A binder for small, acid-soluble spore protein N has a mixed surface to deal with. The site is mostly helical, with aromatic and aliphatic side chains lying among charged and polar ones, so covering the greasy parts risks stripping water from groups that then need another partner.

Target sequence: MPYHKNQQQAFQAAQQGTEQAKDVYTNIVSNDPDYGTHLKRLKNEVNEAYQQIENALEVASEHQKSQLQQFQQDLQSIMNEVNE

Starting nanobody: QVQLVESGGGLVQAGGSLRLSCAASGFTSSIRKMAWFRRAPGKEREFVAAIFYSADATFYTDSVKGRFTISRDHAKNTVSLQMNSLRPEDTAVYYCAARLPGGRRRSIGGLDYWGQGTRVTVSA

This is the structural model for those sequences.
């Protein structure tokens, strides 16, 4: 992981990764009958987003840390539902 | 008895706003998630927005992002959908739905209880 990326680039990557995972979840919710095929894709997108958030937290400002923590909670809500 | 009751629907001109509410009663366990779906004339029901109770995580279908806001009243088991910048294509019956912990629907996004719906009409 390049440590020289600025705070803005790391935060934007985490934000985009989180939105992509949330979009995958939303698309699955809209097409309810075949969630099994989408589950592997969803888990992959969530895991990638978690990694991007962890990378961003290493360099985040205090304001960014609060937003990154909310991104983690959004992803955890998805995974809690999946693991029920 | 478990009941979800929607309110706030009506007729509004394009560009206007409406606020829908969903009141939940008769639940014996904590609600995990509340969601709004809508069914437009001649179309299948589609997802609009959801809120998870544990962290107020919110989700929106692309066509409403930036215009609709889902929120909840922590004390009253009431969920609201603030709909701004309404368009004729938002015309639909809007349904509230709820998921409980460990409900019978194990599919992703499954909802255990549904309301009867409230009609929203957006005129050009």
């Amino acid at each position: 992981m390049p440590y020289h990326k600025n705070q803005q680039q790391a935060f934007q990557a985490a934000q985009q990764g989180t939105e992509q995972a949330k979009d995958v979840y939303t698309n699955i919710v809209s097409n309810d009958p075949d969630y099994g095929t989408h589950l592997k894709r969803l888990k992959n997108e969530v895991n990638e987003a978690y990694q991007q958030i962890e990378n961003a937290l290493e360099v985040a400002s205090e304001h960014q840390k609060s937003q990154l923590q909310q991104f983690q909670q959004d992803l955890q809500s998805i995974m809690n539902e999946v693991n029920e | 008895q478990v009941q979800l009751v929607e309110s706030g629907g009506g007729l509004v001109q394009a560009g206007g706003s409406l606020r829908l509410s969903c009141a939940a009663s008769g639940f014996t366990s904590s609600i995990r998630k509340m969601a709004w779906f809508r069914r437009a004339p001649g179309k299948e029901r589609e997802f609009v927005a959801a809120i998870f109770y544990s962290a107020d995580a919110t989700f929106y279908t692309d066509s409403v992002k930036g215009r609709f806001t889902i929120s909840r009243d922590h004390a009253k088991n009431t969920v609201s959908l603030q709909m701004n910048s309404l368009r004729p294509e938002d015309t639909a019956v809007y349904y509230c739905a709820a998921r409980l912990p460990g409900g019978r629907r194990r599919s992703i996004g499954g909802l255990d209880y549904w309301g009867q719906g409230t009609r929203v009409t957006v005129s050009a």

Numbering runs sequentially along each chain, with no antibody scheme applied. Every structure and binding effect here comes from a computational prediction, and none is measured. Each round mutates the baseline, meaning the best design so far.

## Round 1: F52R and S54I

Together, F52R and S54I in CDR2 decrease the binder's predicted affinity. F52 rests against target Y25, S77 and E81, while S54 only grazes S77. The mutant cannot be placed confidently. Arginine might look like a partner for E81, but giving up a hydrophobic side chain may cost more, and S54I could also contribute.

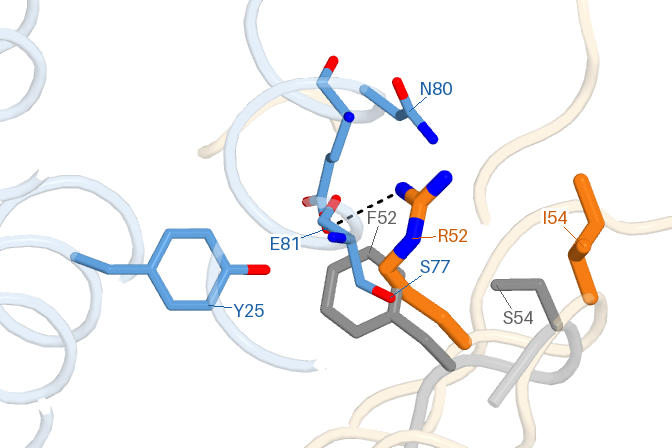
F52R and S54I beside target Y25, S77, N80 and E81, with old side chains gray, new ones orange and target residues blue. In every panel, a dashed line is a polar contact in that particular model; the text follows the consensus of the predictions, so the two can differ.

## Round 2: K33D

K33D probably leaves the binder holding the target less tightly, going by the prediction. This CDR1 lysine hydrogen-bonds to target Y25 and forms a salt bridge with E81. Aspartate yields no reliable pose, plausibly because it is shorter and brings a negative charge toward that glutamate.

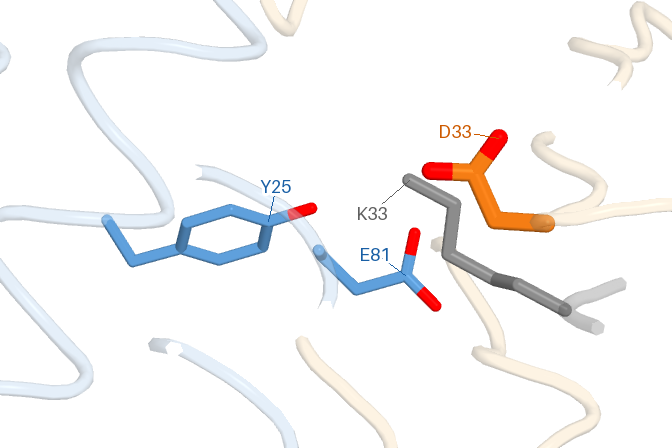
K33D with target Y25 and E81.

## Round 3: F59Y and R106I

What F59Y and R106I do to modelled binding is weaken it. F59 in CDR2 lies against target K22, Y25 and I78, and R106 in CDR3 brushes target Y35. No dependable complex emerges. Burying tyrosine's hydroxyl could be costly, though the two mutations are not separated.

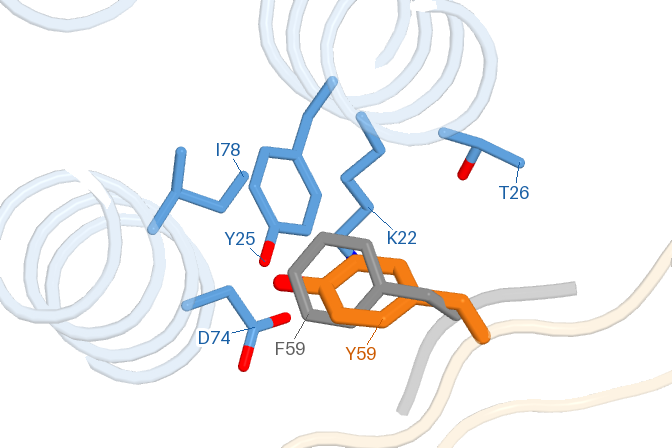
F59Y among target K22, Y25, T26, D74 and I78.

## Round 4: F52L and P101S

The F52L and P101S pair barely alters predicted affinity, so the baseline stays. Leucine keeps target S77 and E81 but loses Y25, and S101 in CDR3 just reaches target E84, where proline has no steady contact.

Elsewhere, binder R32 gains a salt bridge to E81 and packing on E84, and binder R105 bonds to the E84 backbone, while binder G109 loses its backbone bond to E81. These shifts may roughly cancel.

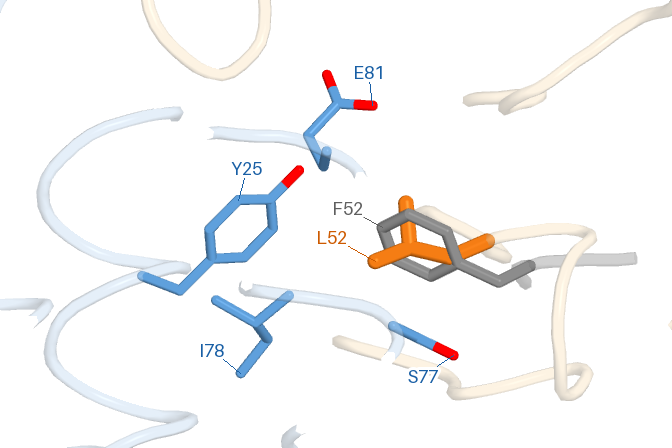
F52L with target Y25, S77, I78 and E81.

## Round 5: K33R and S107N

With K33R and S107N, the binder is expected to bind less tightly. The mutations affect the lysine that engages target Y25 and E81 and the CDR3 serine that sits against target Y35, and the resulting pose is uncertain. Arginine preserves the charge, so either lysine's shape matters or asparagine fits poorly, or perhaps both.

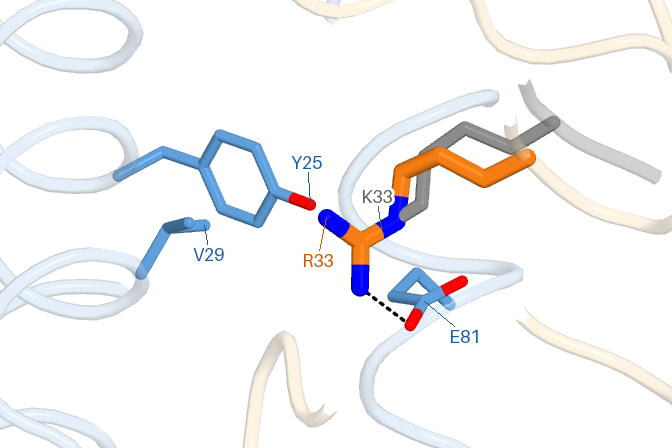
K33R near target Y25, V29 and E81.

## Round 6: F59L

The effect of F59L is to weaken predicted binding. No trustworthy pose results, even though leucine is hydrophobic. The broad, flat phenyl ring probably covers target K22, Y25 and I78 in a way that a smaller side chain cannot.

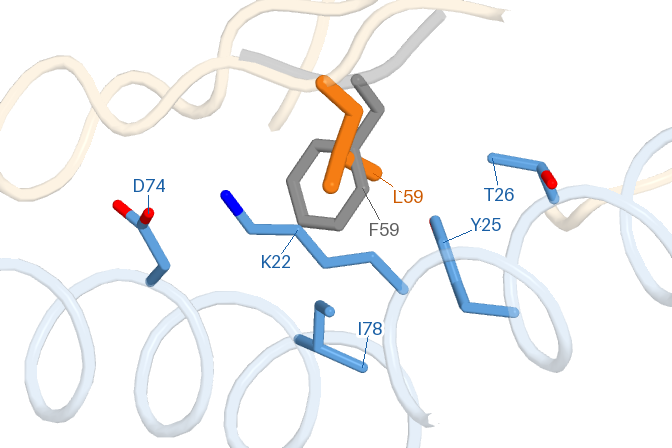
F59L among target K22, Y25, T26, D74 and I78.

## Round 7: F52T

On its own, F52T lowers computed affinity. The binder no longer settles convincingly on the target. Threonine is small and partly polar, and likely offers too little nonpolar surface where phenylalanine meets target Y25, S77 and E81.

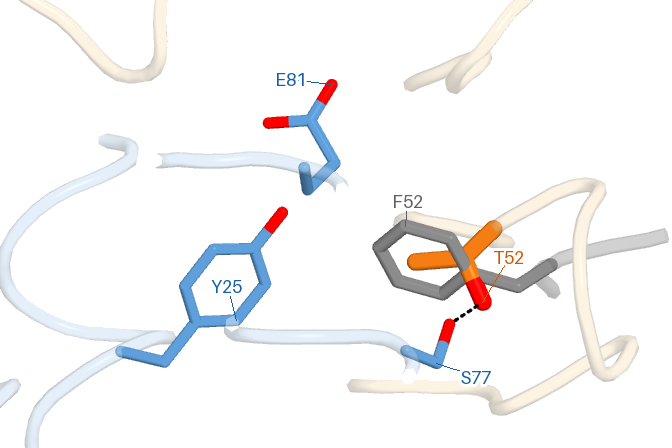
F52T facing target Y25, S77 and E81.

## Round 8: F52I and G110A

F52I with G110A is predicted to leave the binder bound more tightly, and both enter the baseline. Isoleucine retains packing only on target S77, and nearby binder S54 gains a hydrogen bond to that serine. In CDR3, A110 lacks glycine's faint contact with target E81. A compact hydrophobe at 52 may let CDR2 sit better, or alanine may stiffen CDR3.

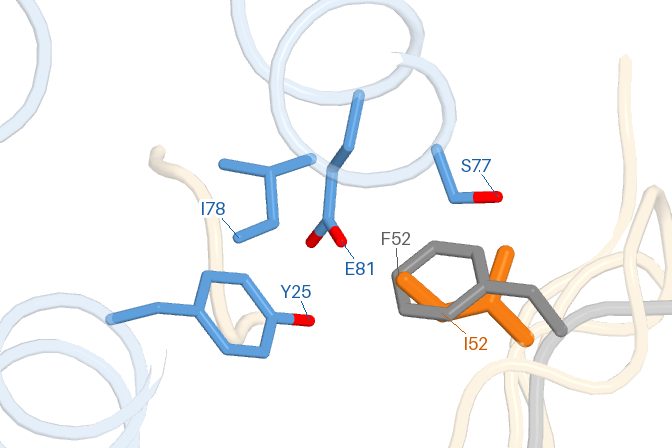
F52I with target Y25, S77, I78 and E81.

## Round 9: L111Y

What L111Y does to predicted binding is strengthen it greatly, and it is carried forward. Neither side chain at this CDR3 position touches the target steadily, so direct contact does not explain the gain. Binder K33 adds packing on target E81, and binder G102 gains a backbone hydrogen bond to target E84 as G109 loses its own to E81. Tyrosine may act by reshaping the loop.

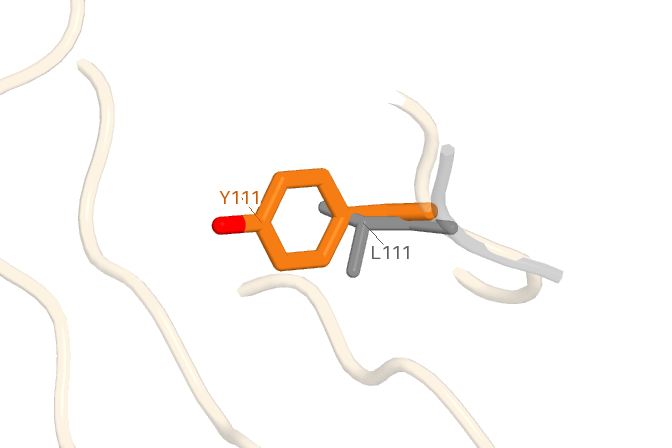
L111Y, with no target residue close enough to be drawn.

## Round 10: I52L and S107P

Combining I52L and S107P decreases modelled affinity. In this comparison, isoleucine and leucine both touch target Y25 and S77, while proline keeps target Y35 and adds S30. The backbone bond from binder G102 to target E84 disappears, however, which may outweigh the added packing.

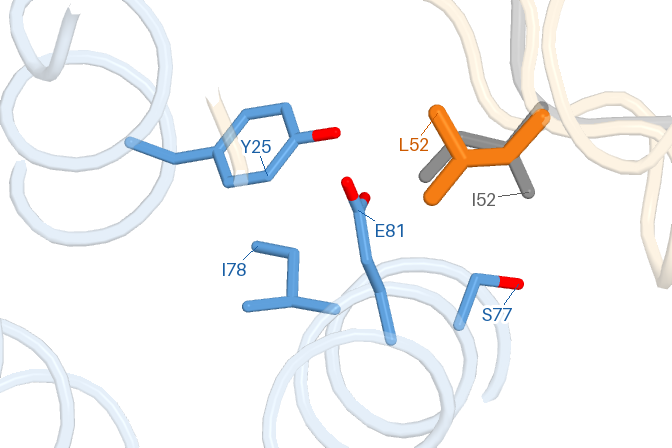
I52L beside target Y25, S77, I78 and E81.

## Round 11: P101Y and R106F

P101Y and R106F are expected to leave the binder far more loosely bound. The original CDR3 residues only skim target E84 and Y35, respectively, so their contacts hardly explain why the mutant has no credible pose. Losing proline's rigidity, or a positive charge near an acidic patch, might be responsible.

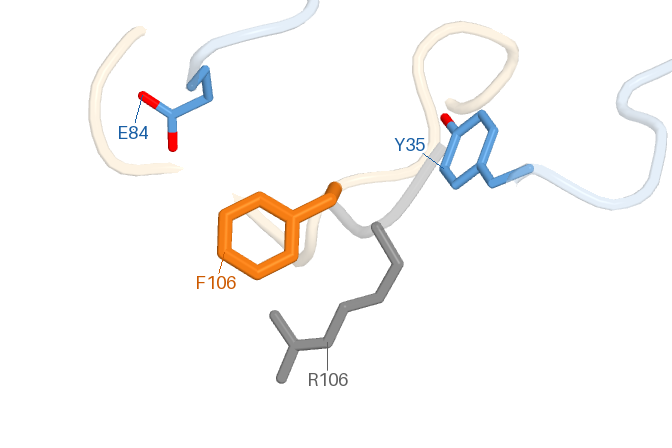
R106F with target Y35 and E84.

## Round 12: F59I

F59I weakens binding in the prediction. Isoleucine still meets target K22, Y25 and I78 but misses T26, which phenylalanine reaches in this baseline. Binder I52 picks up target I78, while the bond from binder G102 to target E84 is lost. As with leucine, an aliphatic group seems an incomplete substitute for the ring.

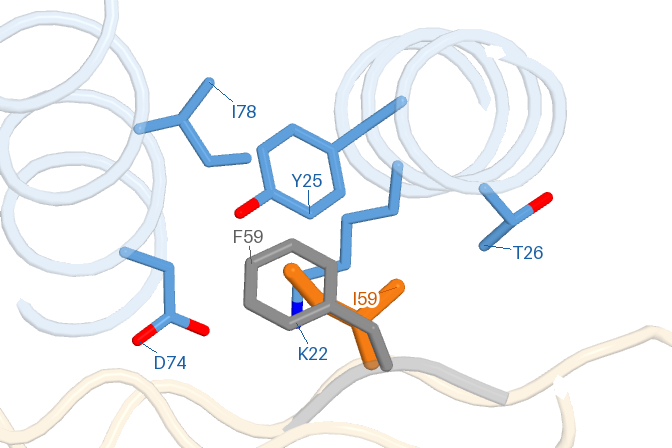
F59I among target K22, Y25, T26, D74 and I78.

## Round 13: A55N and P101S

The A55N and P101S pair sharply decreases predicted affinity. In CDR2, A55 leans on target Q73, whereas N55 hydrogen-bonds to target S77, and binder S54 loses its bond there. S101 gives up proline's light touch on target E84. P101S is also in the neutral pair of round 4, which casts suspicion on asparagine, but the background differs.

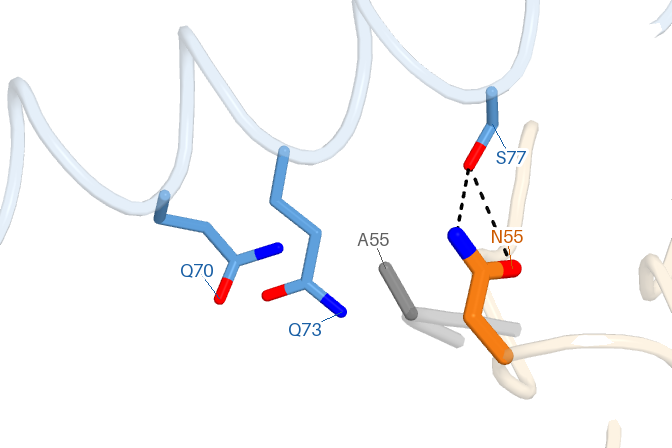
A55N near target Q70, Q73 and S77.

## Round 14: K33S and A55S

With K33S and A55S, the modelled binder holds on much less tightly. Its placement is too uncertain to show what replaces alanine's contact with target Q73. Serine at 33 has neither the reach nor the charge that lysine uses on target Y25 and E81, making it the likelier cause given round 2.

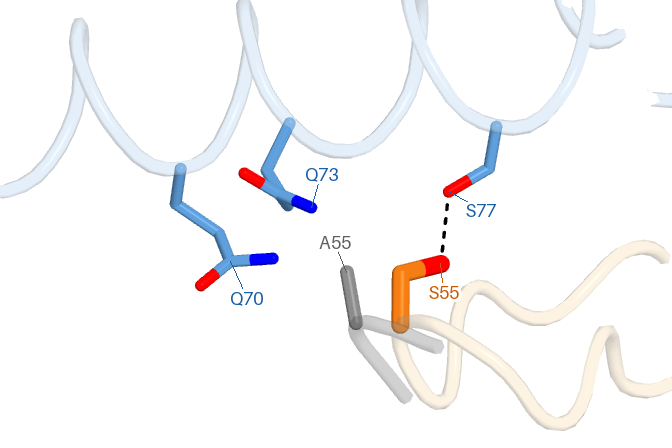
A55S near target Q70, Q73 and S77.

## Round 15: A55S and A57T

What A55S and A57T do to computed binding is strengthen it, and both join the baseline. T57 in CDR2 keeps alanine's packing on target D74 and adds a hydrogen bond, a natural role for a hydroxyl beside a carboxylate. S55 trades contact with target Q73 for a hydrogen bond to S77, which binder S54 relinquishes.

Binder S107 also gains a bond to the target V29 backbone, although binder R99 loses its salt bridge to target E81. Since N55 bonds to S77 too, the D74 bond is the more tempting explanation, but neither mutation is tested alone.

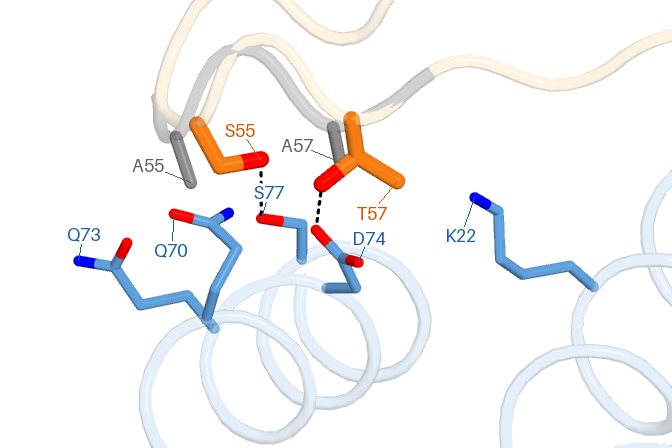
A57T and A55S with target K22, Q70, Q73, D74 and S77.

## Round 16: R105L and S107D

In CDR3, R105L and S107D greatly reduce predicted affinity. R105 has no steady contact, but L105 lands on target Y25 and T26, and the pose shifts. D107 hydrogen-bonds to target S30, replacing serine's bond to the V29 backbone and its packing on S30 and Y35.

Binder I52, S55 and R104 gain contacts with target E81, Q70 and Y35, respectively. Meanwhile, binder R32 loses its salt bridge and packing with target E84, and binder K33 its packing on E81. A less positive loop and a disturbed grip on these glutamates plausibly outweigh the gains.

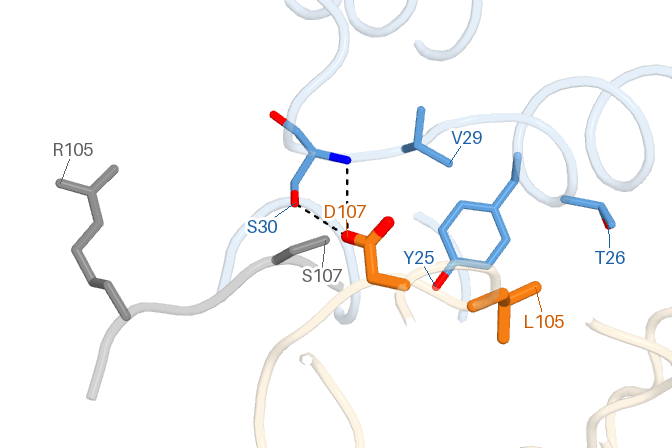
S107D and R105L near target Y25, T26, V29 and S30, with the old binder laid onto the new pose.

## The resulting design

The best design is that of round 15, carrying F52I, A55S, A57T, G110A and L111Y. Its predicted binding is far better than the starting nanobody's, and its interface is modelled with confidence.

Final sequence: QVQLVESGGGLVQAGGSLRLSCAASGFTSSIRKMAWFRRAPGKEREFVAAIIYSSDTTFYTDSVKGRFTISRDHAKNTVSLQMNSLRPEDTAVYYCAARLPGGRRRSIGAYDYWGQGTRVTVSA

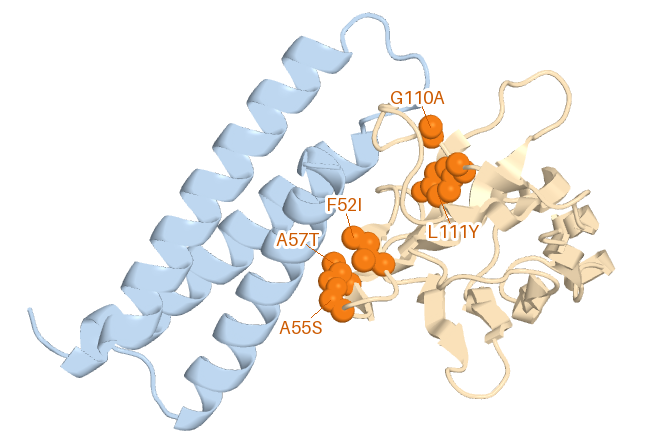
The whole final complex, with the target pale blue, the binder pale orange and side chains that differ from the start as orange spheres.

The predictions favor positive charge facing the target's glutamates, with binder K33 on E81 and binder R32 and R99 on E84. They also favor hydrophobic cover around target Y25, supplied by phenylalanine at 59 and by I108, which is never varied. In CDR2, the preferred combination is isoleucine at 52 with small hydroxyl side chains at 55 and 57, facing target S77 and D74. Tyrosine at 111 helps, apparently indirectly.

They argue against replacing binder K33 or F59 and against polar or charged residues at 52. Be cautious, too, about removing CDR3 arginines or replacing S107, since every such variant fares worse, though always alongside a second mutation.